The target is the Co-chaperone DjlA N-terminal domain-containing protein from an unclassified Bacteroidota bacterium, and the sequence used here may be just one domain of it.

Target sequence: MNLIKLTSTHYFGFLYLAFAHLTDGIYTREEQLTIWKLIKNWTGSEITKGEFAHVMDEVMEWYKHTMDQEDFEEEVFDIARRINEYVWFDKEKRIESLKNLKTIALADNRYIKNEKIWIKKIAQIWEIDLRALKNILTE

The site combines the target's extended N-terminus, which offers backbone hydrogen bonds and nonpolar side chains, with a neighboring helical surface rich in acidic residues. The binder is an 82-residue minibinder.

Starting binder sequence: EALTPEEEALRRELERLLAEFFRTLDPRKAEEVLRKLAEVKNPRVFRRALRRAMTAANVYPFPVEELVESLAEFLAEERRRQ

Folding the sequences together gives this model.
Amino acid sequence: MNLIKLTSTHYFGFLYLAFAHLTDGIYTREEQLTIWKLIKNWTGSEITKGEFAHVMDEVMEWYKHTMDQEDFEEEVFDIARRINEYVWFDKEKRIESLKNLKTIALADNRYIKNEKIWIKKIAQIWEIDLRALKNILTE
Amino acid sequence: EALTPEEEALRRELERLLAEFFRTLDPRKAEEVLRKLAEVKNPRVFRRALRRAMTAANVYPFPVEELVESLAEFLAEERRRQ
């Protein structure tokens, strides 16, 4: 039995990947670089591009298995709950991460209804008020 | 789909046992997991317990679809060493 240790980079990688892959099903190097740029400075120590690539290989195995389960949405929400347990994940970071999710969702020039619903649910989990959320989604 | 109250109780117990096993790799906890899993009729109970145990213990058991077989093999190896 192999137990892969999950870090905050794994959790954010999965979360951002879920919004990149909801409609496409293909994980590209461009998407990987985009996610890396959004994560690299958040945890108090920089990760190298190579270290991030290794994390995302592990995340991809996790994601592929979860994507085929009927509970995929609950997996995403459980990950959002776990992220909210980090003491450094304050209100400003929560708002920034919601903006990042919107940016990733719109990267292919389309914004679909399911992604707005997921962002709203994640905002609830992160205790972001409705006015702040409305500003994020209407920008 | 929502779990019944009895299924939720099983889910919480199985989550606790799985998380403890992941943290310790204790054969006695692996045995408790398999015994509790035998009480589970709804596969959603196990899937949800596992998902929550993974975030509780910060691990991903790879490959996850072989977890039950891996627990059984782990216990069989422990018995041969005795």
């Amino acid at each position: 039995m192999n137990l892969i240790k999950l870090t905050s980079t794994h959790y954010f990688g999965f979360l951002y990947l879920a919004f990149a892959h909801l409609t496409d099903g293909i994980y590209t190097r461009e998407e990987q670089l985009t996610i890396w740029k959004l994560i690299k400075n958040w945890t108090g120590s920089e990760i190298t591009k190579g270290e991030f690539a290794h994390v995302m290989d592990e995340v991809m195995e996790w994601y592929k298995h979860t994507m085929d389960q009927e509970d995929f949405e609950e997996e995403v929400f459980d990950i959002a709950r776990r992220i909210n347990e980090y003491v450094w994940f304050d209100k400003e970071k929560r708002i920034e991460s919601l903006k990042n999710l919107k940016t990733i969702a719109l990267a292919d020039n389309r914004y679909i209804k399911n992604e707005k619903i997921w962002i709203k649910k994640i905002a609830q989990i992160w205790e972001i008020d409705l006015r702040a959320l409305k500003n994020i989604l209407t920008e | 789909e929502a779990l019944t109250p009895e299924e939720e109780a099983l889910r919480r117990e199985l989550e606790r046992l799985l998380a403890e096993f992941f943290r310790t790799l204790d054969p006695r906890k692996a045995e408790e997991v398999l015994r509790k899993l035998a009480e589970v009729k709804n596969p959603r109970v196990f899937r949800r317990a596992l998902r929550r145990a993974m975030t509780a213990a910060n691990v991903y058991p790879f490959p996850v679809e072989e977890l039950v077989e891996s627990l059984a093999e782990f216990l069989a190896e422990e018995r041969r060493r005795q």

All structures and effects on binding described here are a prediction model's plausible guesses, and none has been measured.

At the start, binder Asn58, Tyr60 and Phe62 form backbone hydrogen bonds with target Leu6, Ile4 and Asn2, respectively. Binder Phe21, Leu67, Ser70 and Leu71 gather around target Met1, and binder Phe22 rests on target Leu3. Arginines along the binder's third helix form salt bridges with target Glu70, Asp71, Glu75 and Asp78. Each design is made from, and compared with, the best one so far, called the baseline.

Applied to this binder, R48G is predicted to be beneficial for binding the target. Arg48, in the binder's third helix, forms a salt bridge with target Asp71, whereas glycine makes no lasting contact. Losing a salt bridge does not explain a gain, though removing one arginine from a crowded run of positive charges may ease repulsion within the helix. R48G is carried forward into the baseline.

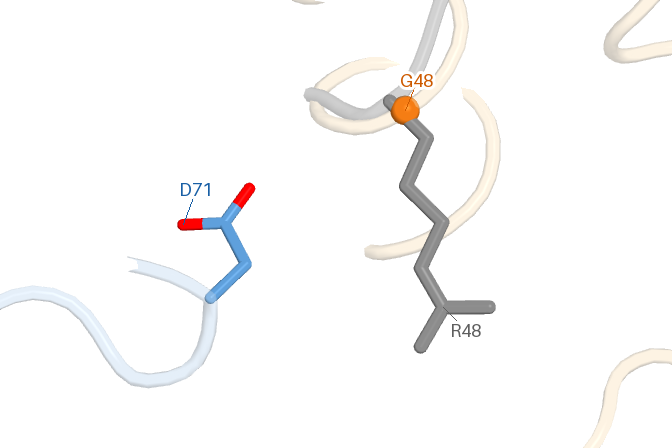
R48G is shown with target Asp71, with the old side chain in gray, the new residue in orange and the target in blue. The close-ups each come from a single predicted structure, whose polar contacts are dashed; some don't hold up in repeat predictions, and the text doesn't count them.

The L71N mutation is predicted to severely compromise affinity for the target. Leu71, in the binder's fourth helix, has no persistent target contact in the current baseline, yet with asparagine there the binder cannot be placed reliably. The leucine may support the binder's own hydrophobic packing, a job for which a polar amide is poorly suited.

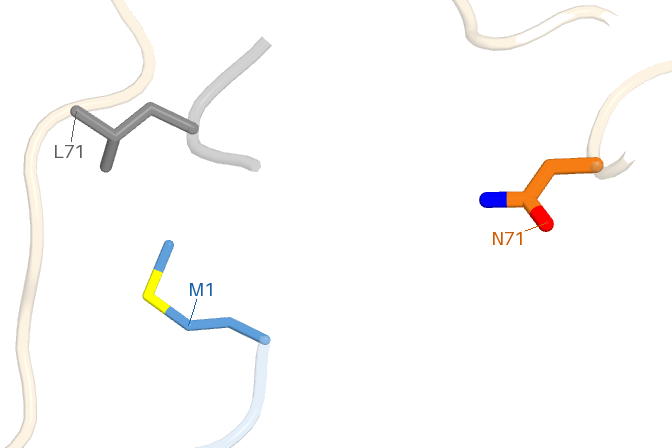
L71N is overlaid on the earlier design's pose, beside target Met1.

The P61T variant is expected to be a much weaker binder than the baseline. Pro61, in the binder's strand, only grazes target Asn2 and Leu3. Threonine hydrogen-bonds to the Asn2 backbone and rests against Leu3, but binder Phe62 loses its backbone bond to target Asn2 and its contact with Ile4. Binder Arg47 also loses its salt bridge to target Glu70. Proline's restricted backbone probably holds its neighbors in position, so new local contacts can come at a larger cost nearby.

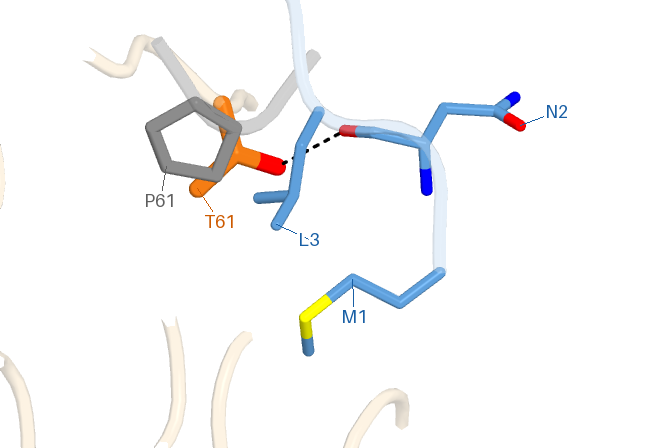
P61T is shown with target Met1, Asn2 and Leu3.

Applied together, R47E and R52V are predicted to be highly detrimental to binding. Both sit in the binder's third helix, where Arg47 pairs with target Glu70 and Arg52 now lies near the like-charged target Arg81. Neither replacement keeps a steady contact, and binder Arg51 stops packing against target Asp78. Turning a positive charge negative beside an acidic surface could outweigh any relief of repulsion at position 52, but the two effects cannot be separated.

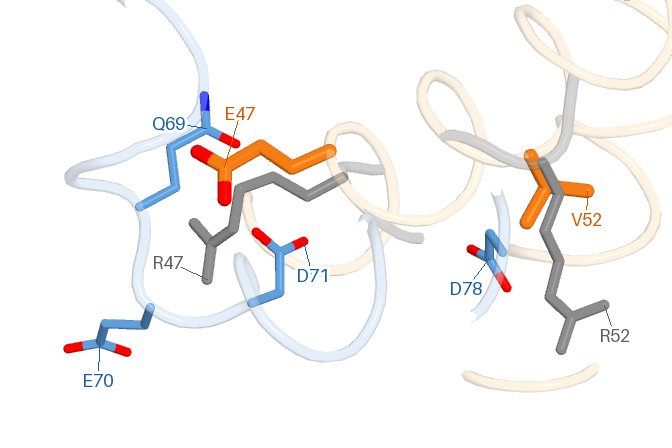
R47E and R52V are shown with target Gln69, Glu70, Asp71 and Asp78.

The F22T and R52L mutations together sharply reduce predicted affinity. In the baseline, Phe22 of the binder's first helix lies against target Leu3, while binder Arg52 is close to target Arg81. The variant has no dependable binding geometry from which to read new contacts. A small, polar threonine would cover a leucine less well than phenylalanine does, although R52L may share the blame.

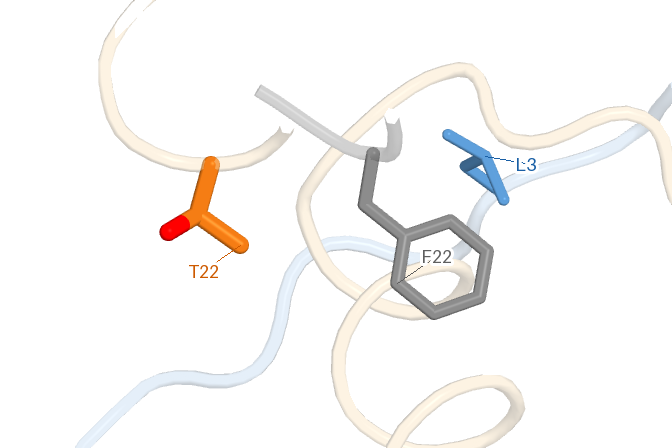
F22T is overlaid on the earlier design's pose, beside target Leu3.

The variant carrying R52L and M54L is modelled as a far weaker binder than the baseline. These third-helix mutations remove the arginine near target Arg81 and the methionine that leans on target Trp62, and no convincing complex emerges. Branched leucine may fit the tryptophan less well than flexible methionine. Alternatively, Arg52 may matter despite its like-charged neighbor, since each pair that replaces it has fared badly.

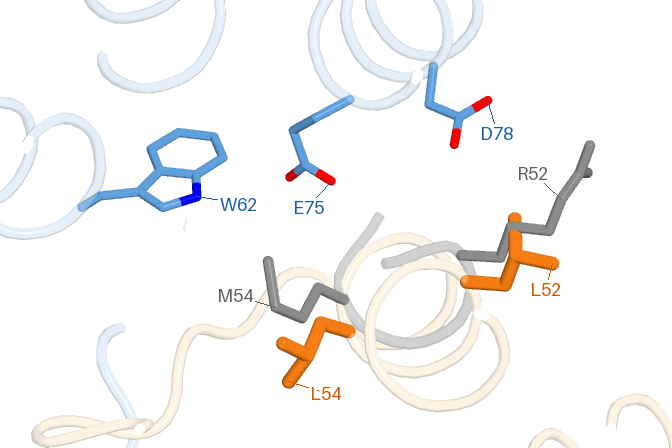
M54L and R52L are shown with target Trp62, Glu75 and Asp78.

Applied to this binder, F62Y is predicted to be roughly neutral for binding the target. In the loop after the binder's strand, tyrosine keeps phenylalanine's backbone bond to target Asn2 and its packing against Ile4 and Glu61, although binder Glu65 loses its hydrogen bond to target His65. The shared aromatic ring seems to do the work, with no net benefit from the hydroxyl. The baseline keeps Phe62.

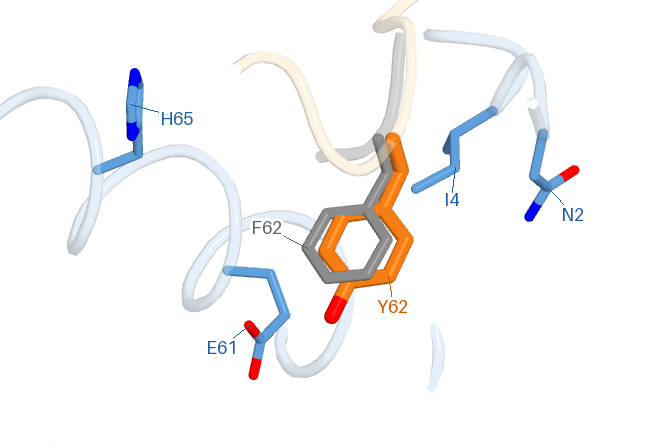
F62Y is shown with target Asn2, Ile4, Glu61 and His65.

The L71R mutation is expected to cost a great deal of affinity. Binder Leu71 has no steady hold on the target in this baseline, but arginine, like asparagine, leaves the binder's placement uncertain. Direct contacts do not account for this. Similar results from a small neutral amide and a long charged chain suggest that this part of the fourth helix needs nonpolar packing.

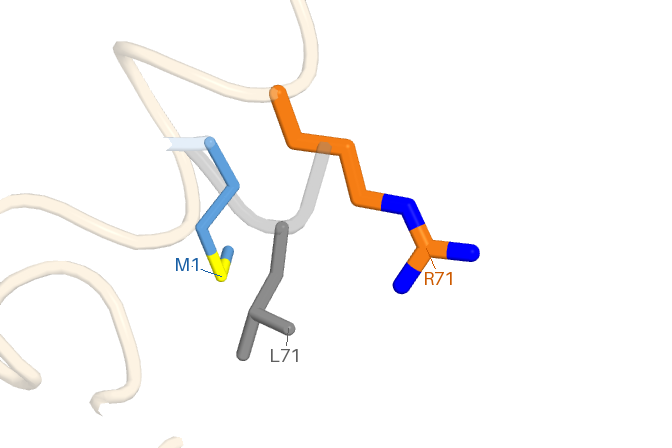
L71R is overlaid on the earlier design's pose, beside target Met1.

The variant with R47L and Y60D is predicted to bind much more weakly than the baseline. Binder Arg47 pairs with target Glu70, while Tyr60, in the binder's strand, bonds to the backbone of target Ile4 and nestles against Ile4, Leu6 and Trp62. With both replaced, no reliable arrangement is found. Aspartate would put a short, charged group into a hydrophobic patch, and leucine cannot form the salt bridge, so either mutation could contribute.

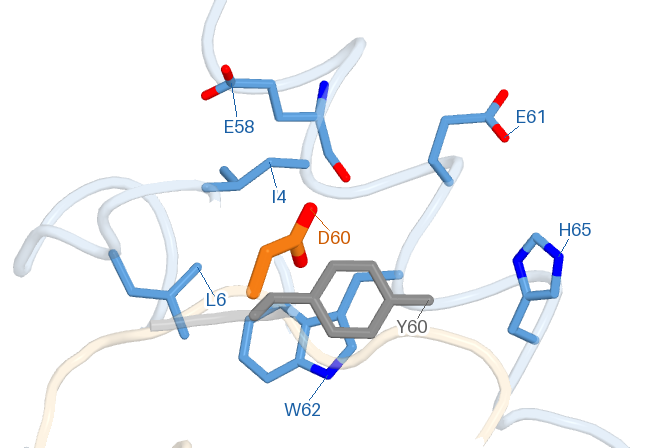
Y60D is overlaid on the earlier design's pose, among target Ile4, Leu6, Glu58, Glu61, Trp62 and His65.

Applied to this binder, E65K is predicted to be detrimental to binding the target. Glu65, in the loop before the binder's fourth helix, hydrogen-bonds to target His65, whereas lysine finds no regular partner. A carboxylate can accept a hydrogen bond from histidine and a protonated amine cannot, which may explain the decline. F62Y loses the same bond with little net effect, however, so the charge reversal may also matter.

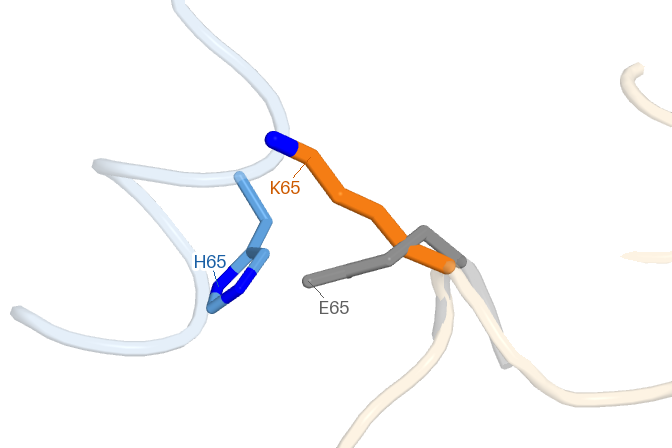
E65K is shown with target His65.

The N58S mutation greatly lowers computed affinity for the target. In the loop leading into the binder's strand, serine retains asparagine's backbone bond to target Leu6 and its hydrogen bonds to Tyr11 and Arg82. Elsewhere, binder Arg52 is no longer close to target Arg81, which hardly seems harmful. The contacts leave this result unexplained, though the shorter serine may make the same bonds with poorer geometry.

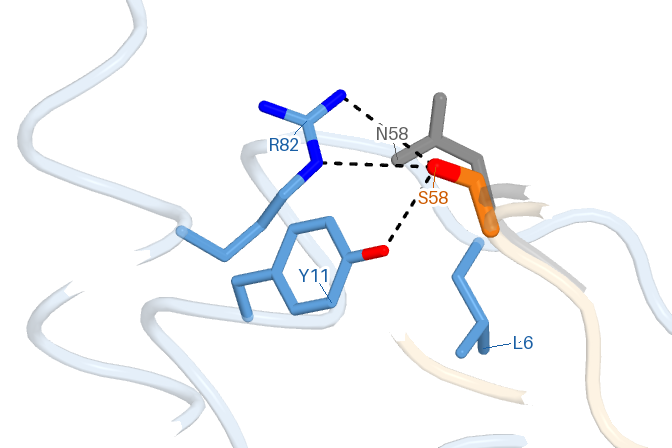
N58S is shown with target Leu6, Tyr11 and Arg82.

The variant with R44L and V64R is predicted to be a stronger binder than the baseline. Arg44, in the binder's third helix, only brushes target Glu70, and leucine there has no steady contact. Binder Val64 just reaches target His65 from its loop, whereas arginine hydrogen-bonds to target Thr66, lies against Gln69 and forms a salt bridge with Glu75. A long, positive side chain reaching the acidic surface is a plausible source of the gain, but neither mutation is tested alone. Both join R48G in the baseline.

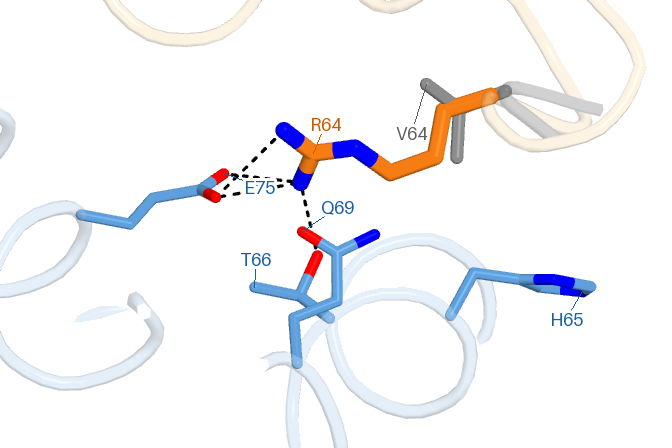
V64R is shown with target His65, Thr66, Gln69 and Glu75.

The F22V mutation is predicted to weaken affinity severely. Valine still touches target Leu3, as phenylalanine does, but contacts shift elsewhere. Binder Phe62 loses its backbone bond to target Asn2 and its packing against His65. Binder Arg47 trades target Glu70 for Asp71 and Glu75, and binder Leu44 comes to rest on target Glu70. The large ring at position 22 may therefore help set how the whole binder sits.

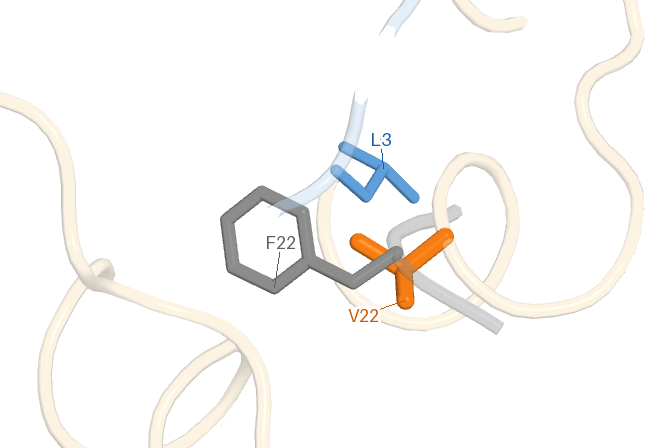
F22V is shown with target Leu3.

The F62M variant is expected to bind far less well than the baseline. Binder Phe62 now lies against target Ile4 and His65 while bonding to the Asn2 backbone, and with methionine the complex is no longer well defined. Since tyrosine is tolerated here in an earlier baseline, the position appears to need a flat, rigid ring, with hydrophobicity alone being insufficient.

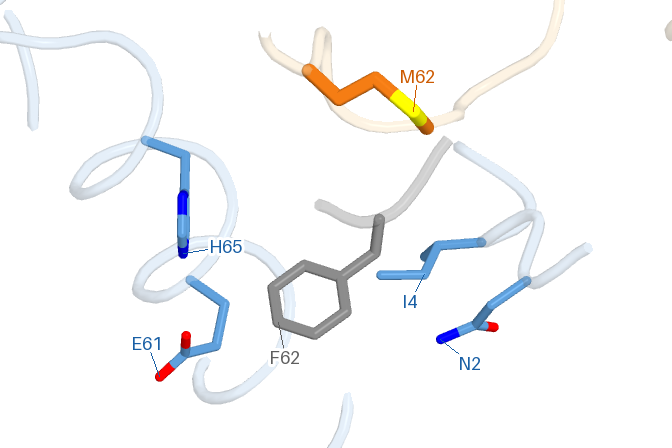
F62M is overlaid on the earlier design's pose, with target Asn2, Ile4, Glu61 and His65.

Applied together, V59I and L67I are predicted to be very damaging to binding. In the binder's strand, Val59 lightly touches target Ile4 and Leu6, while the larger isoleucine presses on Leu3. In the fourth helix, Ile67 keeps leucine's contact with target Met1. Binder Met54 regains contact with target Trp62, but binder Phe62 comes away from target Ile4. The packing around the target's N-terminus seems sensitive to small changes in shape, though which mutation is responsible is unknown.

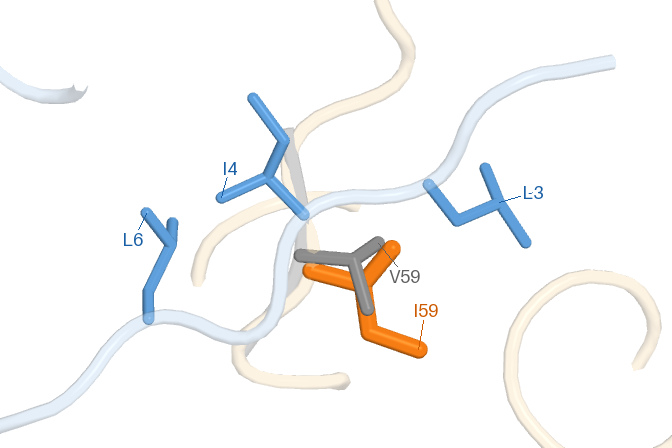
V59I is shown with target Leu3, Ile4 and Leu6.

The N58S and L71F mutations together cause a large drop in predicted affinity. In this baseline, binder Asn58 bonds to target Leu6, Tyr11 and Arg82, and binder Leu71 again touches target Met1. The variant cannot be positioned with any certainty. N58S alone is already damaging in an earlier baseline, so this design says little about phenylalanine at position 71, except that it brings no rescue.

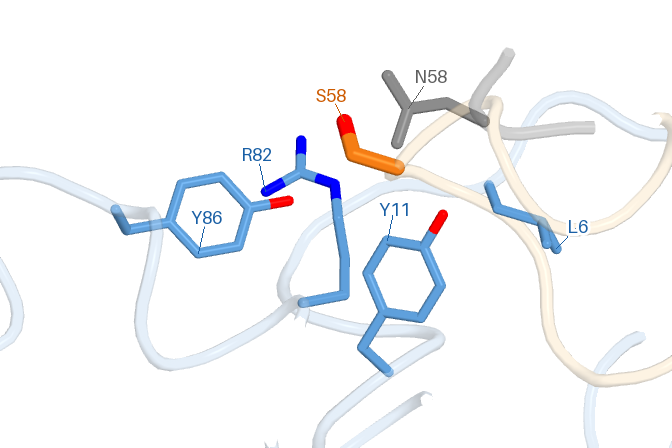
N58S is overlaid on the earlier design's pose, with target Leu6, Tyr11, Arg82 and Tyr86.

The best design overall carries R44L, R48G and V64R. It is predicted to bind better than the starting binder, and its interface is modelled with confidence.

Final binder sequence: EALTPEEEALRRELERLLAEFFRTLDPRKAEEVLRKLAEVKNPLVFRGALRRAMTAANVYPFPREELVESLAEFLAEERRRQ

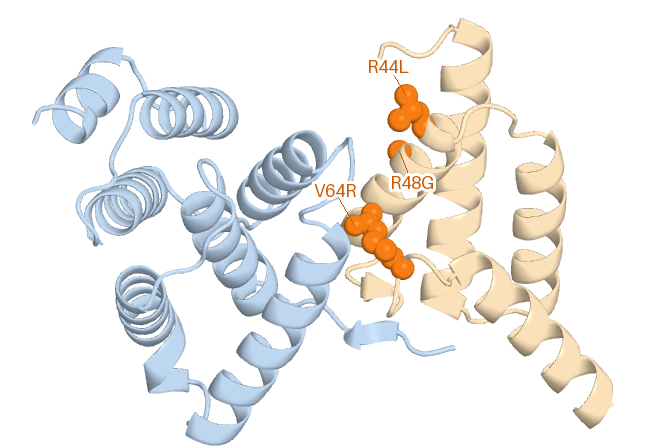
The final complex is shown with the target in pale blue, the binder in pale orange and the side chains that differ from the start as orange spheres.

For this target, the predictions favor a binder that pairs its backbone with the N-terminal strand and surrounds that strand with well-fitted side chains. On the binder, that means asparagine at 58 to reach target Tyr11 and Arg82, tyrosine at 60 against target Ile4, Leu6 and Trp62, proline at 61, and an aromatic ring at 62. Binder Phe22 covers target Leu3, while binder Phe21, Leu67, Ser70 and Leu71 enclose target Met1. Toward the acidic helical surface, the predictions favor positive side chains at binder positions 47, 51 and 64, with glutamate at 65 for target His65, while the arginines at 44 and 48 are dispensable. Of these preferences, those at 22, 58, 61, 62, 65 and 71 rest on single mutations, and the others on paired mutations or modelled contacts alone.

The changes to avoid in the binder are shrinking Phe22 or Asn58, loosening the backbone at Pro61, removing the ring at 62, reversing the charge at 65 and making 71 polar. Paired mutations also counsel caution at 47, 52, 54, 59, 60 and 67, even when a replacement looks conservative.